Redesigning a nanobody against acyl carrier protein

The target is an acyl carrier protein from Bacillota: MTTFERVKNIIVDSLSCDADQVTLEANLKEDLDADSLEAVELIMAIEDEFGIEIPDEVSTTISTVQQIVDYIDQNA

The starting nanobody, numbered sequentially like the target, is: QVQLQESGGGLVQAGGSLRLSCAASGSSVEYAITTWYRQAPGKQREWVATMDTKGGTEYASSVEGRFTLSRDNAKNTVYLQMNSLKPEDTAVYYCNLKILMFEYWGQGTQVTVSS

Co-folded model of the target and the binder:
């Protein structure tokens, strides 16, 4: 599975959103309706899946699915 | 809905102490970057102190050694312990919580330090 496909599965599971809504361009807050607790759970699930740690200065700048995928591809 | 409630402000004599609280609801202080700002009348809002998600702290030079940040995850509350207060510490103190791409502000609590 691609990085995007693995991330998408986590997003669908964590946010209980429609898989069709999860595009690379999708904004977690604006498009996928994540709240702050859901976003934390999502980031923690991503860290566990990929065995990485996303530092505060990166996680506070993340707003789109593409940004998550890019960070993973550069750091995992 | 996330809400922040600051408390613990008031009137205190110079040299005294106060502990400000920032209680969060609808979110978690454990995973937040917490920042305190203050604004005195006629002045710009200034940064006071920040605690990162790992509990690391940083303070403005004007308060370092006198102010201490702490967090109580069970009460979902962040504290600013303010010791050796000076008249120049007089301001409205604001709690700011940043949780990933989300940012929240409290309404502020007044601290007045008399000479």
């Amino acid at each position: 599975m691609t990085t995007f496909e693995r991330v998408k599965n986590i997003i669908v599971d964590s946010l209980s959103c429609d898989a069709d809504q999860v595009t690379l361009e999708a904004n977690l807050k604006e498009d996928l309706d994540a709240d702050s607790l859901e976003a934390v759970e999502l980031i923690m699930a991503i860290e566990d899946e990929f065995g990485i740690e996303i530092p505060d200065e990166v996680s506070t700048t993340i707003s789109t699915v593409q940004q998550i995928v890019d960070y993973i591809d550069q750091n995992a | 809905q996330v809400q922040l409630q600051e408390s613990g402000g008031g009137l205190v004599q110079a040299g005294g102490s106060l502990r400000l609280s920032c209680a969060a609801s609808g979110s978690s202080v454990e995973y937040a970057i917490t920042t305190w700002y203050r604004q005195a009348p006629g002045k710009q809002r200034e940064w006071v102190a920040t605690m990162d998600t790992k509990g690391g702290t940083e303070y403005a030079s004007s308060v370092e050694g006198r102010f201490t940040l702490s967090r109580d995850n069970a009460k979902n509350t962040v504290y600013l312990q303010m010791n050796s207060l000076k008249p120049e510490d007089t301001a409205v103190y604001y709690c700011n919580l940043k949780i990933l791409m989300f940012e929240y502000w409290g309404q502020g609590t007044q601290v007045t330090v008399s000479s």

All structures and binding outcomes here are computed, not measured in the laboratory.

1. Consider T53H in the binder's CDR2, where the threonine rests against target D56 and hydrogen-bonds to it through both backbone and side chain. Relative to the starting design, predicted affinity is lowered. No reliable complex emerges, perhaps because a histidine ring cannot reproduce the short hydroxyl's fit beside the carboxylate.

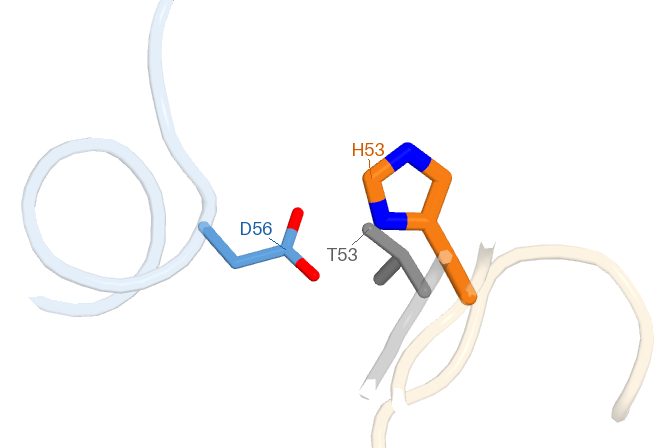
T53H beside target D56, with the old side chain gray, the new one orange and the target blue. Each close-up shows one of several predicted models, with close polar atoms joined by dashes; the text follows the consensus of the predictions, so the two can differ.

2. The swap S28R replaces a CDR1 serine that grazes target L37. Should it be adopted, the target is predicted to be held more tightly. The arginine also only grazes L37, while binder Y31 trades target M44 for L37 and binder Y104 loosens from target S36. Its positive charge may suit this acidic target, although no salt bridge appears. S28R is carried forward.

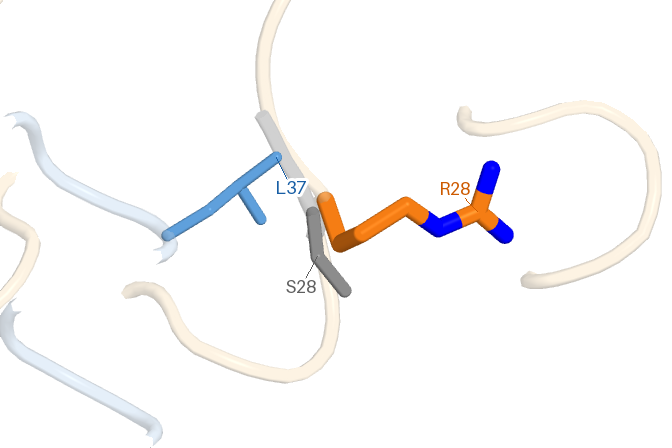
S28R with target L37.

3. In CDR1, G26 lightly brushes target S36 and L37. For the G26R variant, we would expect weaker binding than for the best design so far. The arginine keeps only the faint S36 contact. Added positive charge is evidently not enough, and the loop may need glycine's backbone freedom.

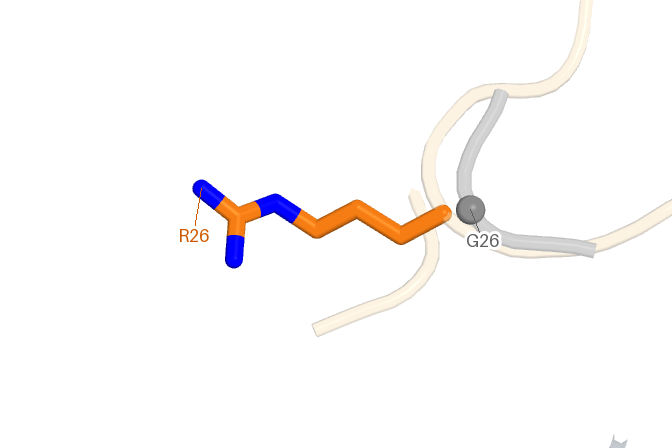
G26R, with no target residue near enough to draw.

4. Consider S27W, at a CDR1 serine that hydrogen-bonds to target S36. Predicted affinity falls sharply, and the binder's placement becomes uncertain. Tryptophan removes the hydroxyl and probably crowds the target helix there.

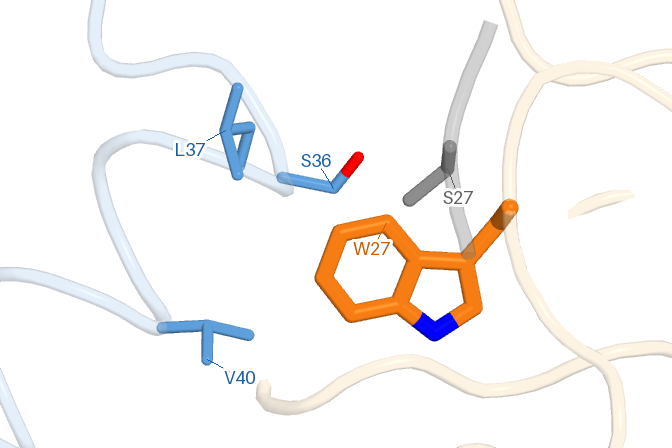
S27W near target S36, L37 and V40.

5. This trial pairs I33N in CDR1 with I99F in CDR3, whose isoleucines lie against target D56 and S36, respectively. Should both be adopted, the predicted hold on the target is much weaker. No dependable binding arrangement is found. Lost nonpolar surface or added aromatic bulk could be responsible, but this trial cannot separate them.

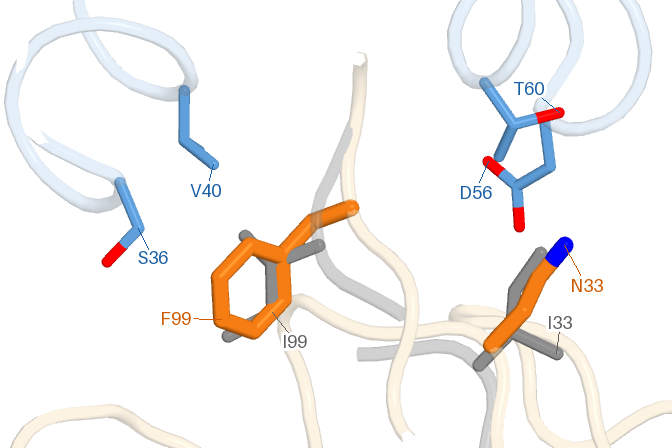
I33N and I99F with target S36, V40, D56 and T60.

6. The swaps T34V and Y104F alter a CDR1 threonine with no steady target contact and a CDR3 tyrosine that skims target S36. For this variant, we would expect stronger binding. V34 makes no steady contact either, but F104 settles against S36 and binder R28 against target L37. Each swap removes a hydroxyl, which might improve packing inside the binder or at the interface. Neither can be credited alone, and both are kept.

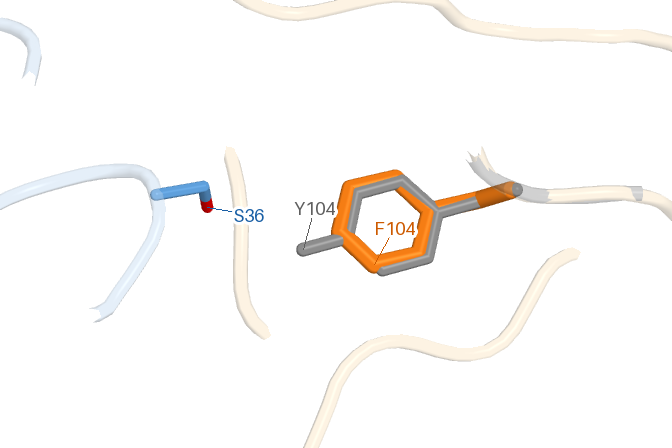
Y104F beside target S36.

7. Consider I99P, where the binder's isoleucine leans on target S36. Relative to the best design so far, predicted affinity is lowered. Proline retains that contact, while binder Y31 shifts from target L37 back to M44. The ring may constrain CDR3 and substitute poorly for isoleucine's shape.

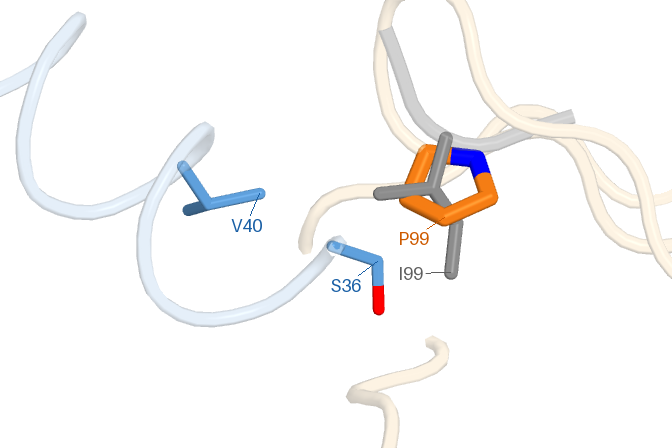
I99P with target S36 and V40.

8. The swap I33N is now tried alone, replacing the binder isoleucine that sits against target D56. Should it be adopted, the target is expected to be held more weakly. Asparagine keeps the contact and adds a hydrogen bond, but binder R28 loses its packing with target L37. The new bond may not repay the cost of stripping water from an amide. The milder loss than in trial 5 hints that I99F contributed there, though the parent designs differ.

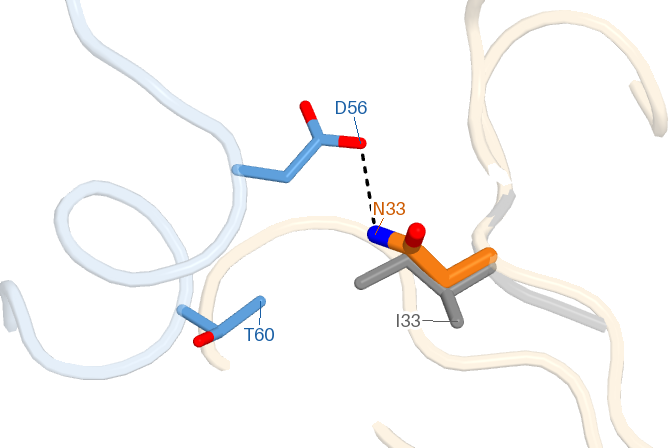
I33N with target D56 and T60.

9. The swap G26T puts a branched side chain where the binder's glycine brushes target S36 and L37. We would expect this variant to bind more weakly than the best design so far. Threonine finds no lasting target contact. As with arginine, the cost may lie in restricting the backbone.

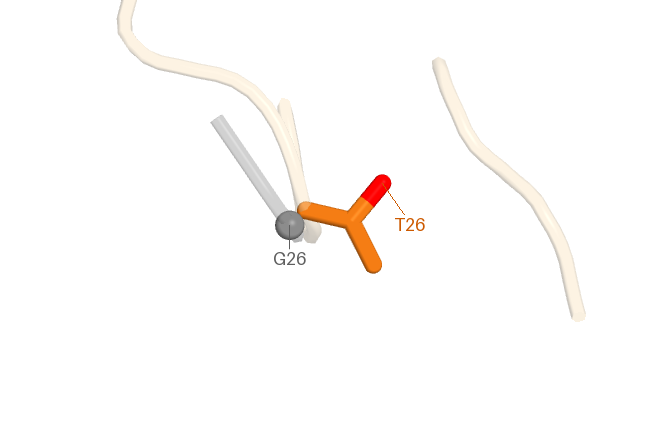
G26T, with no target residue within drawing range.

10. Consider R28F with K98N. The CDR1 arginine lies against target L37, and the CDR3 lysine against target T60. Predicted affinity is greatly lowered. F28 still meets L37, but N98 has no steady partner and binder Y31 loses L37. Removing two positive charges plausibly weakens attraction to an acidic target, although each swap's share is unknown.

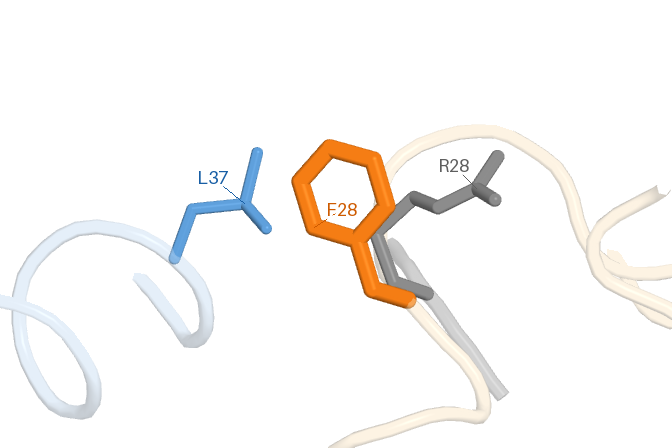
R28F beside target L37.

11. The swaps L100F and M101F enlarge neighbouring CDR3 residues. The leucine nestles among target A39, V40, I43 and S59, and the methionine touches target I62. Should both be adopted, the predicted grip is far weaker. F100 loses A39, F101 extends to target L28, K29 and A39 while keeping I62, and binder R28 slips from target L37. Despite the wider reach, two rigid rings may keep the loop from seating well.

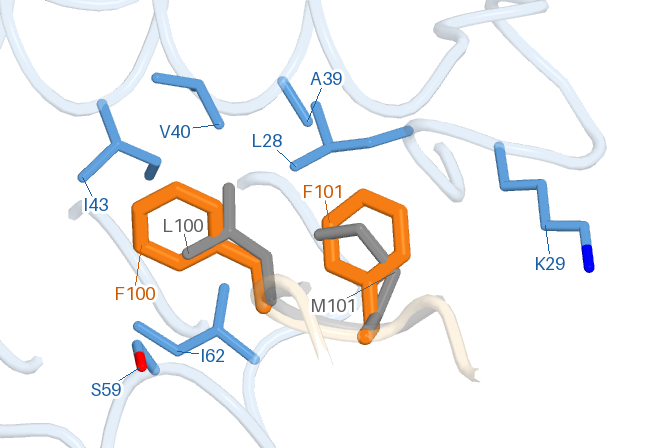
L100F and M101F among target L28, K29, A39, V40, I43, S59 and I62.

12. The swap T53V preserves the shape of the binder threonine that hydrogen-bonds to target D56, but replaces its hydroxyl with a methyl. We would expect weaker binding. Valine still touches D56, yet both hydrogen bonds vanish. Binder I33 and the like-charged D52 draw away from D56, and binder R28 from target L37. Together with T53H, this suggests that a compact hydrogen-bond donor anchors CDR2.

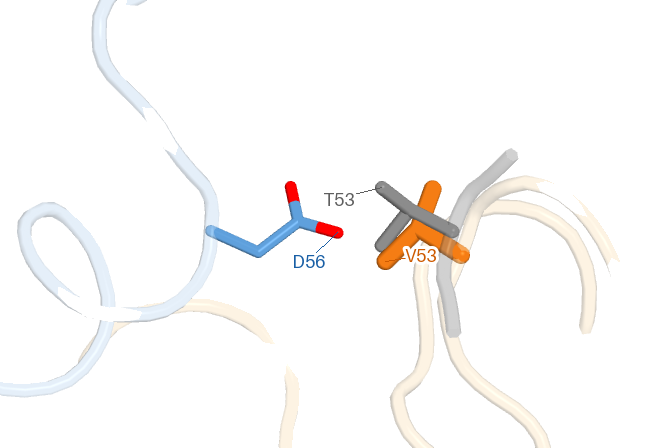
T53V beside target D56.

13. Consider L100F alone, at the binder leucine contacting target A39, V40, I43 and S59. Relative to the best design so far, predicted affinity is lowered. The ring loses V40, and binder Y31 loses target L37, suggesting that this hydrophobic site accommodates bulk poorly. The steeper fall in trial 11 implies a further cost from M101F in that pairing.

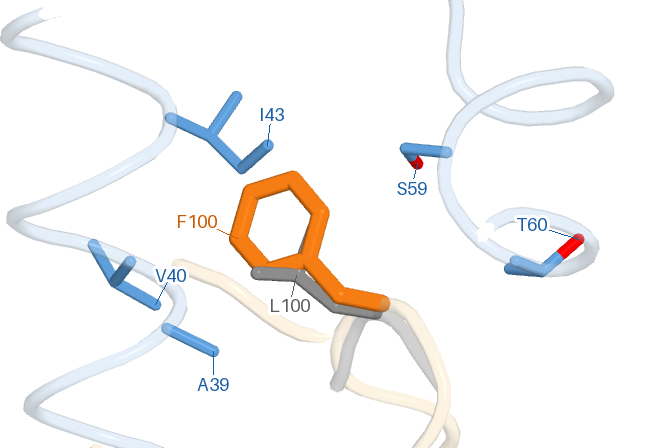
L100F with target A39, V40, I43, S59 and T60.

14. This trial combines I33R and F102H. The binder's isoleucine adjoins target D56, while its CDR3 phenylalanine spans target K29, A34, D35 and S36. Should both be adopted, the target is predicted to be held much more weakly. The complex is too uncertain to assign contacts. Arginine may fit poorly despite the nearby acid, or histidine may be too polar, and the pairing leaves both possibilities open.

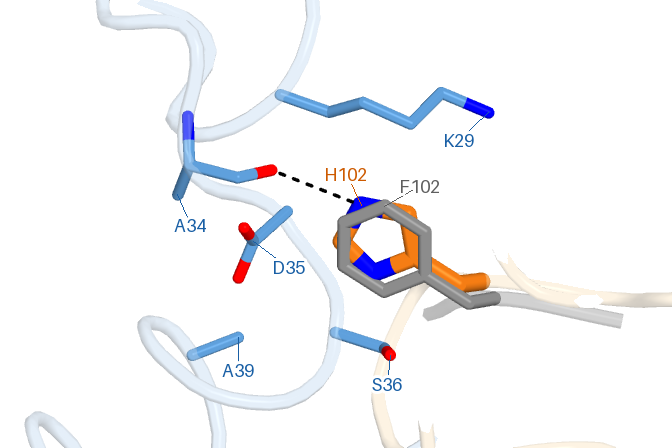
F102H with target K29, A34, D35, S36 and A39.

15. The swap F102L keeps a hydrophobic side chain where the binder's ring covers target K29, A34, D35 and S36. For this variant, we would expect far weaker binding. Again no trustworthy placement results. Hydrophobicity alone seems insufficient, and phenylalanine's broad, nonpolar face probably matters.

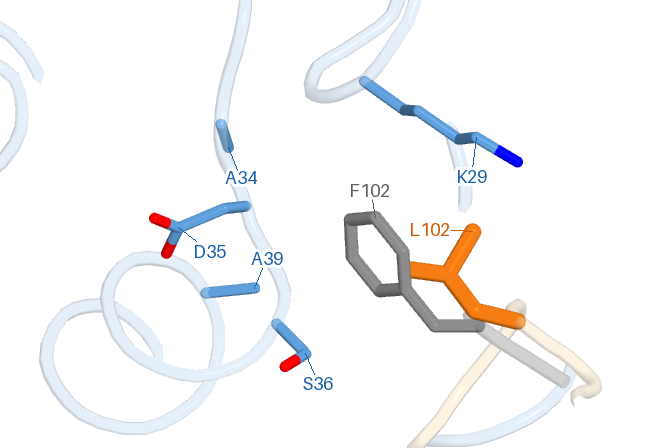
F102L laid onto the earlier design's pose, with target K29, A34, D35, S36 and A39.

16. Consider L100V, which shortens the binder side chain set among target A39, V40, I43 and S59. Predicted affinity is raised. Valine retains all these partners, and binder M101 gains target A39. Given the loss with phenylalanine, a smaller side chain plausibly lets CDR3 settle closer to the helix. L100V is carried forward.

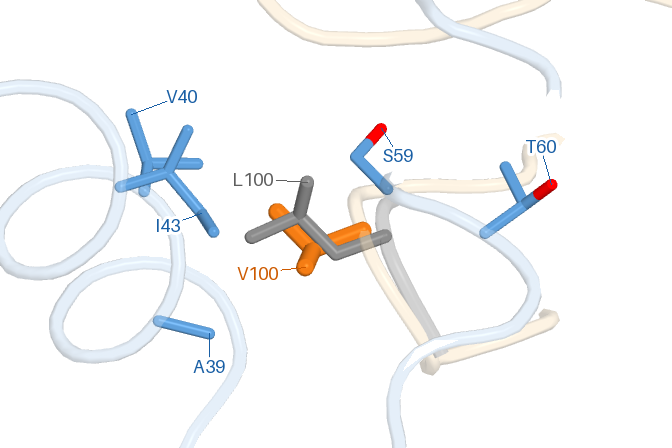
L100V with target A39, V40, I43, S59 and T60.

17. The swap G26T is tried in the design carrying V100, again replacing the glycine that skims target S36 and L37. Should it be adopted, the predicted hold is weaker than that of the best design so far. Threonine only brushes L37, and binder Y31 loses its contact with that residue, consistent with a loop that prefers glycine.

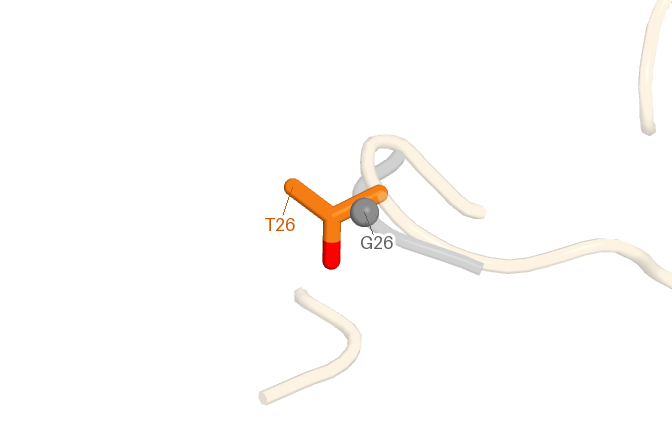
G26T in the V100 design, with no target residue close enough to show.

The best design overall carries S28R, T34V, L100V and Y104F. It is predicted to bind far more strongly than the starting nanobody, with a confidently modelled interface. Its sequence is: QVQLQESGGGLVQAGGSLRLSCAASGSRVEYAIVTWYRQAPGKQREWVATMDTKGGTEYASSVEGRFTLSRDNAKNTVYLQMNSLKPEDTAVYYCNLKIVMFEFWGQGTQVTVSS

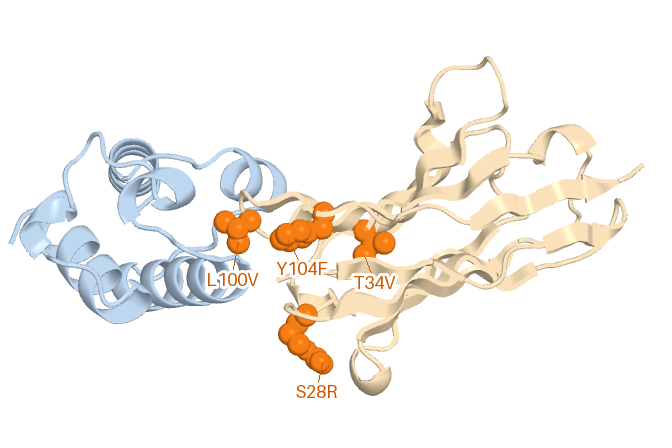
The final complex, with the target pale blue, the binder pale orange and the changed side chains as orange spheres.

Against this target, the predictions favor a closely fitted, largely nonpolar CDR3. Binder position 100 suits a small branched side chain among target A39, V40, I43 and S59, beside a flexible M101 reaching target L28, A39 and I62. Position 102 wants phenylalanine across target K29, A34, D35, S36 and A39. Binder I99 and F104 meet target S36, although F104 was tested only together with V34.

In the other loops, the predictions favor glycine at binder position 26, a small S27 hydrogen-bonding to target S36, R28 against target L37, and nonpolar I33 beside the hydrogen-bonding T53 at target D56. Binder Y31 covers target L37 and V40, and binder K54 forms a salt bridge with target E53, but neither was varied. The changes to avoid are bulky rings at binder positions 27, 53 and 100, proline at 99, loss of G26, the T53 hydroxyl or the F102 ring, and joint removal of the charges at 28 and 98. An extra contact or hydrogen bond does not by itself ensure better predicted binding.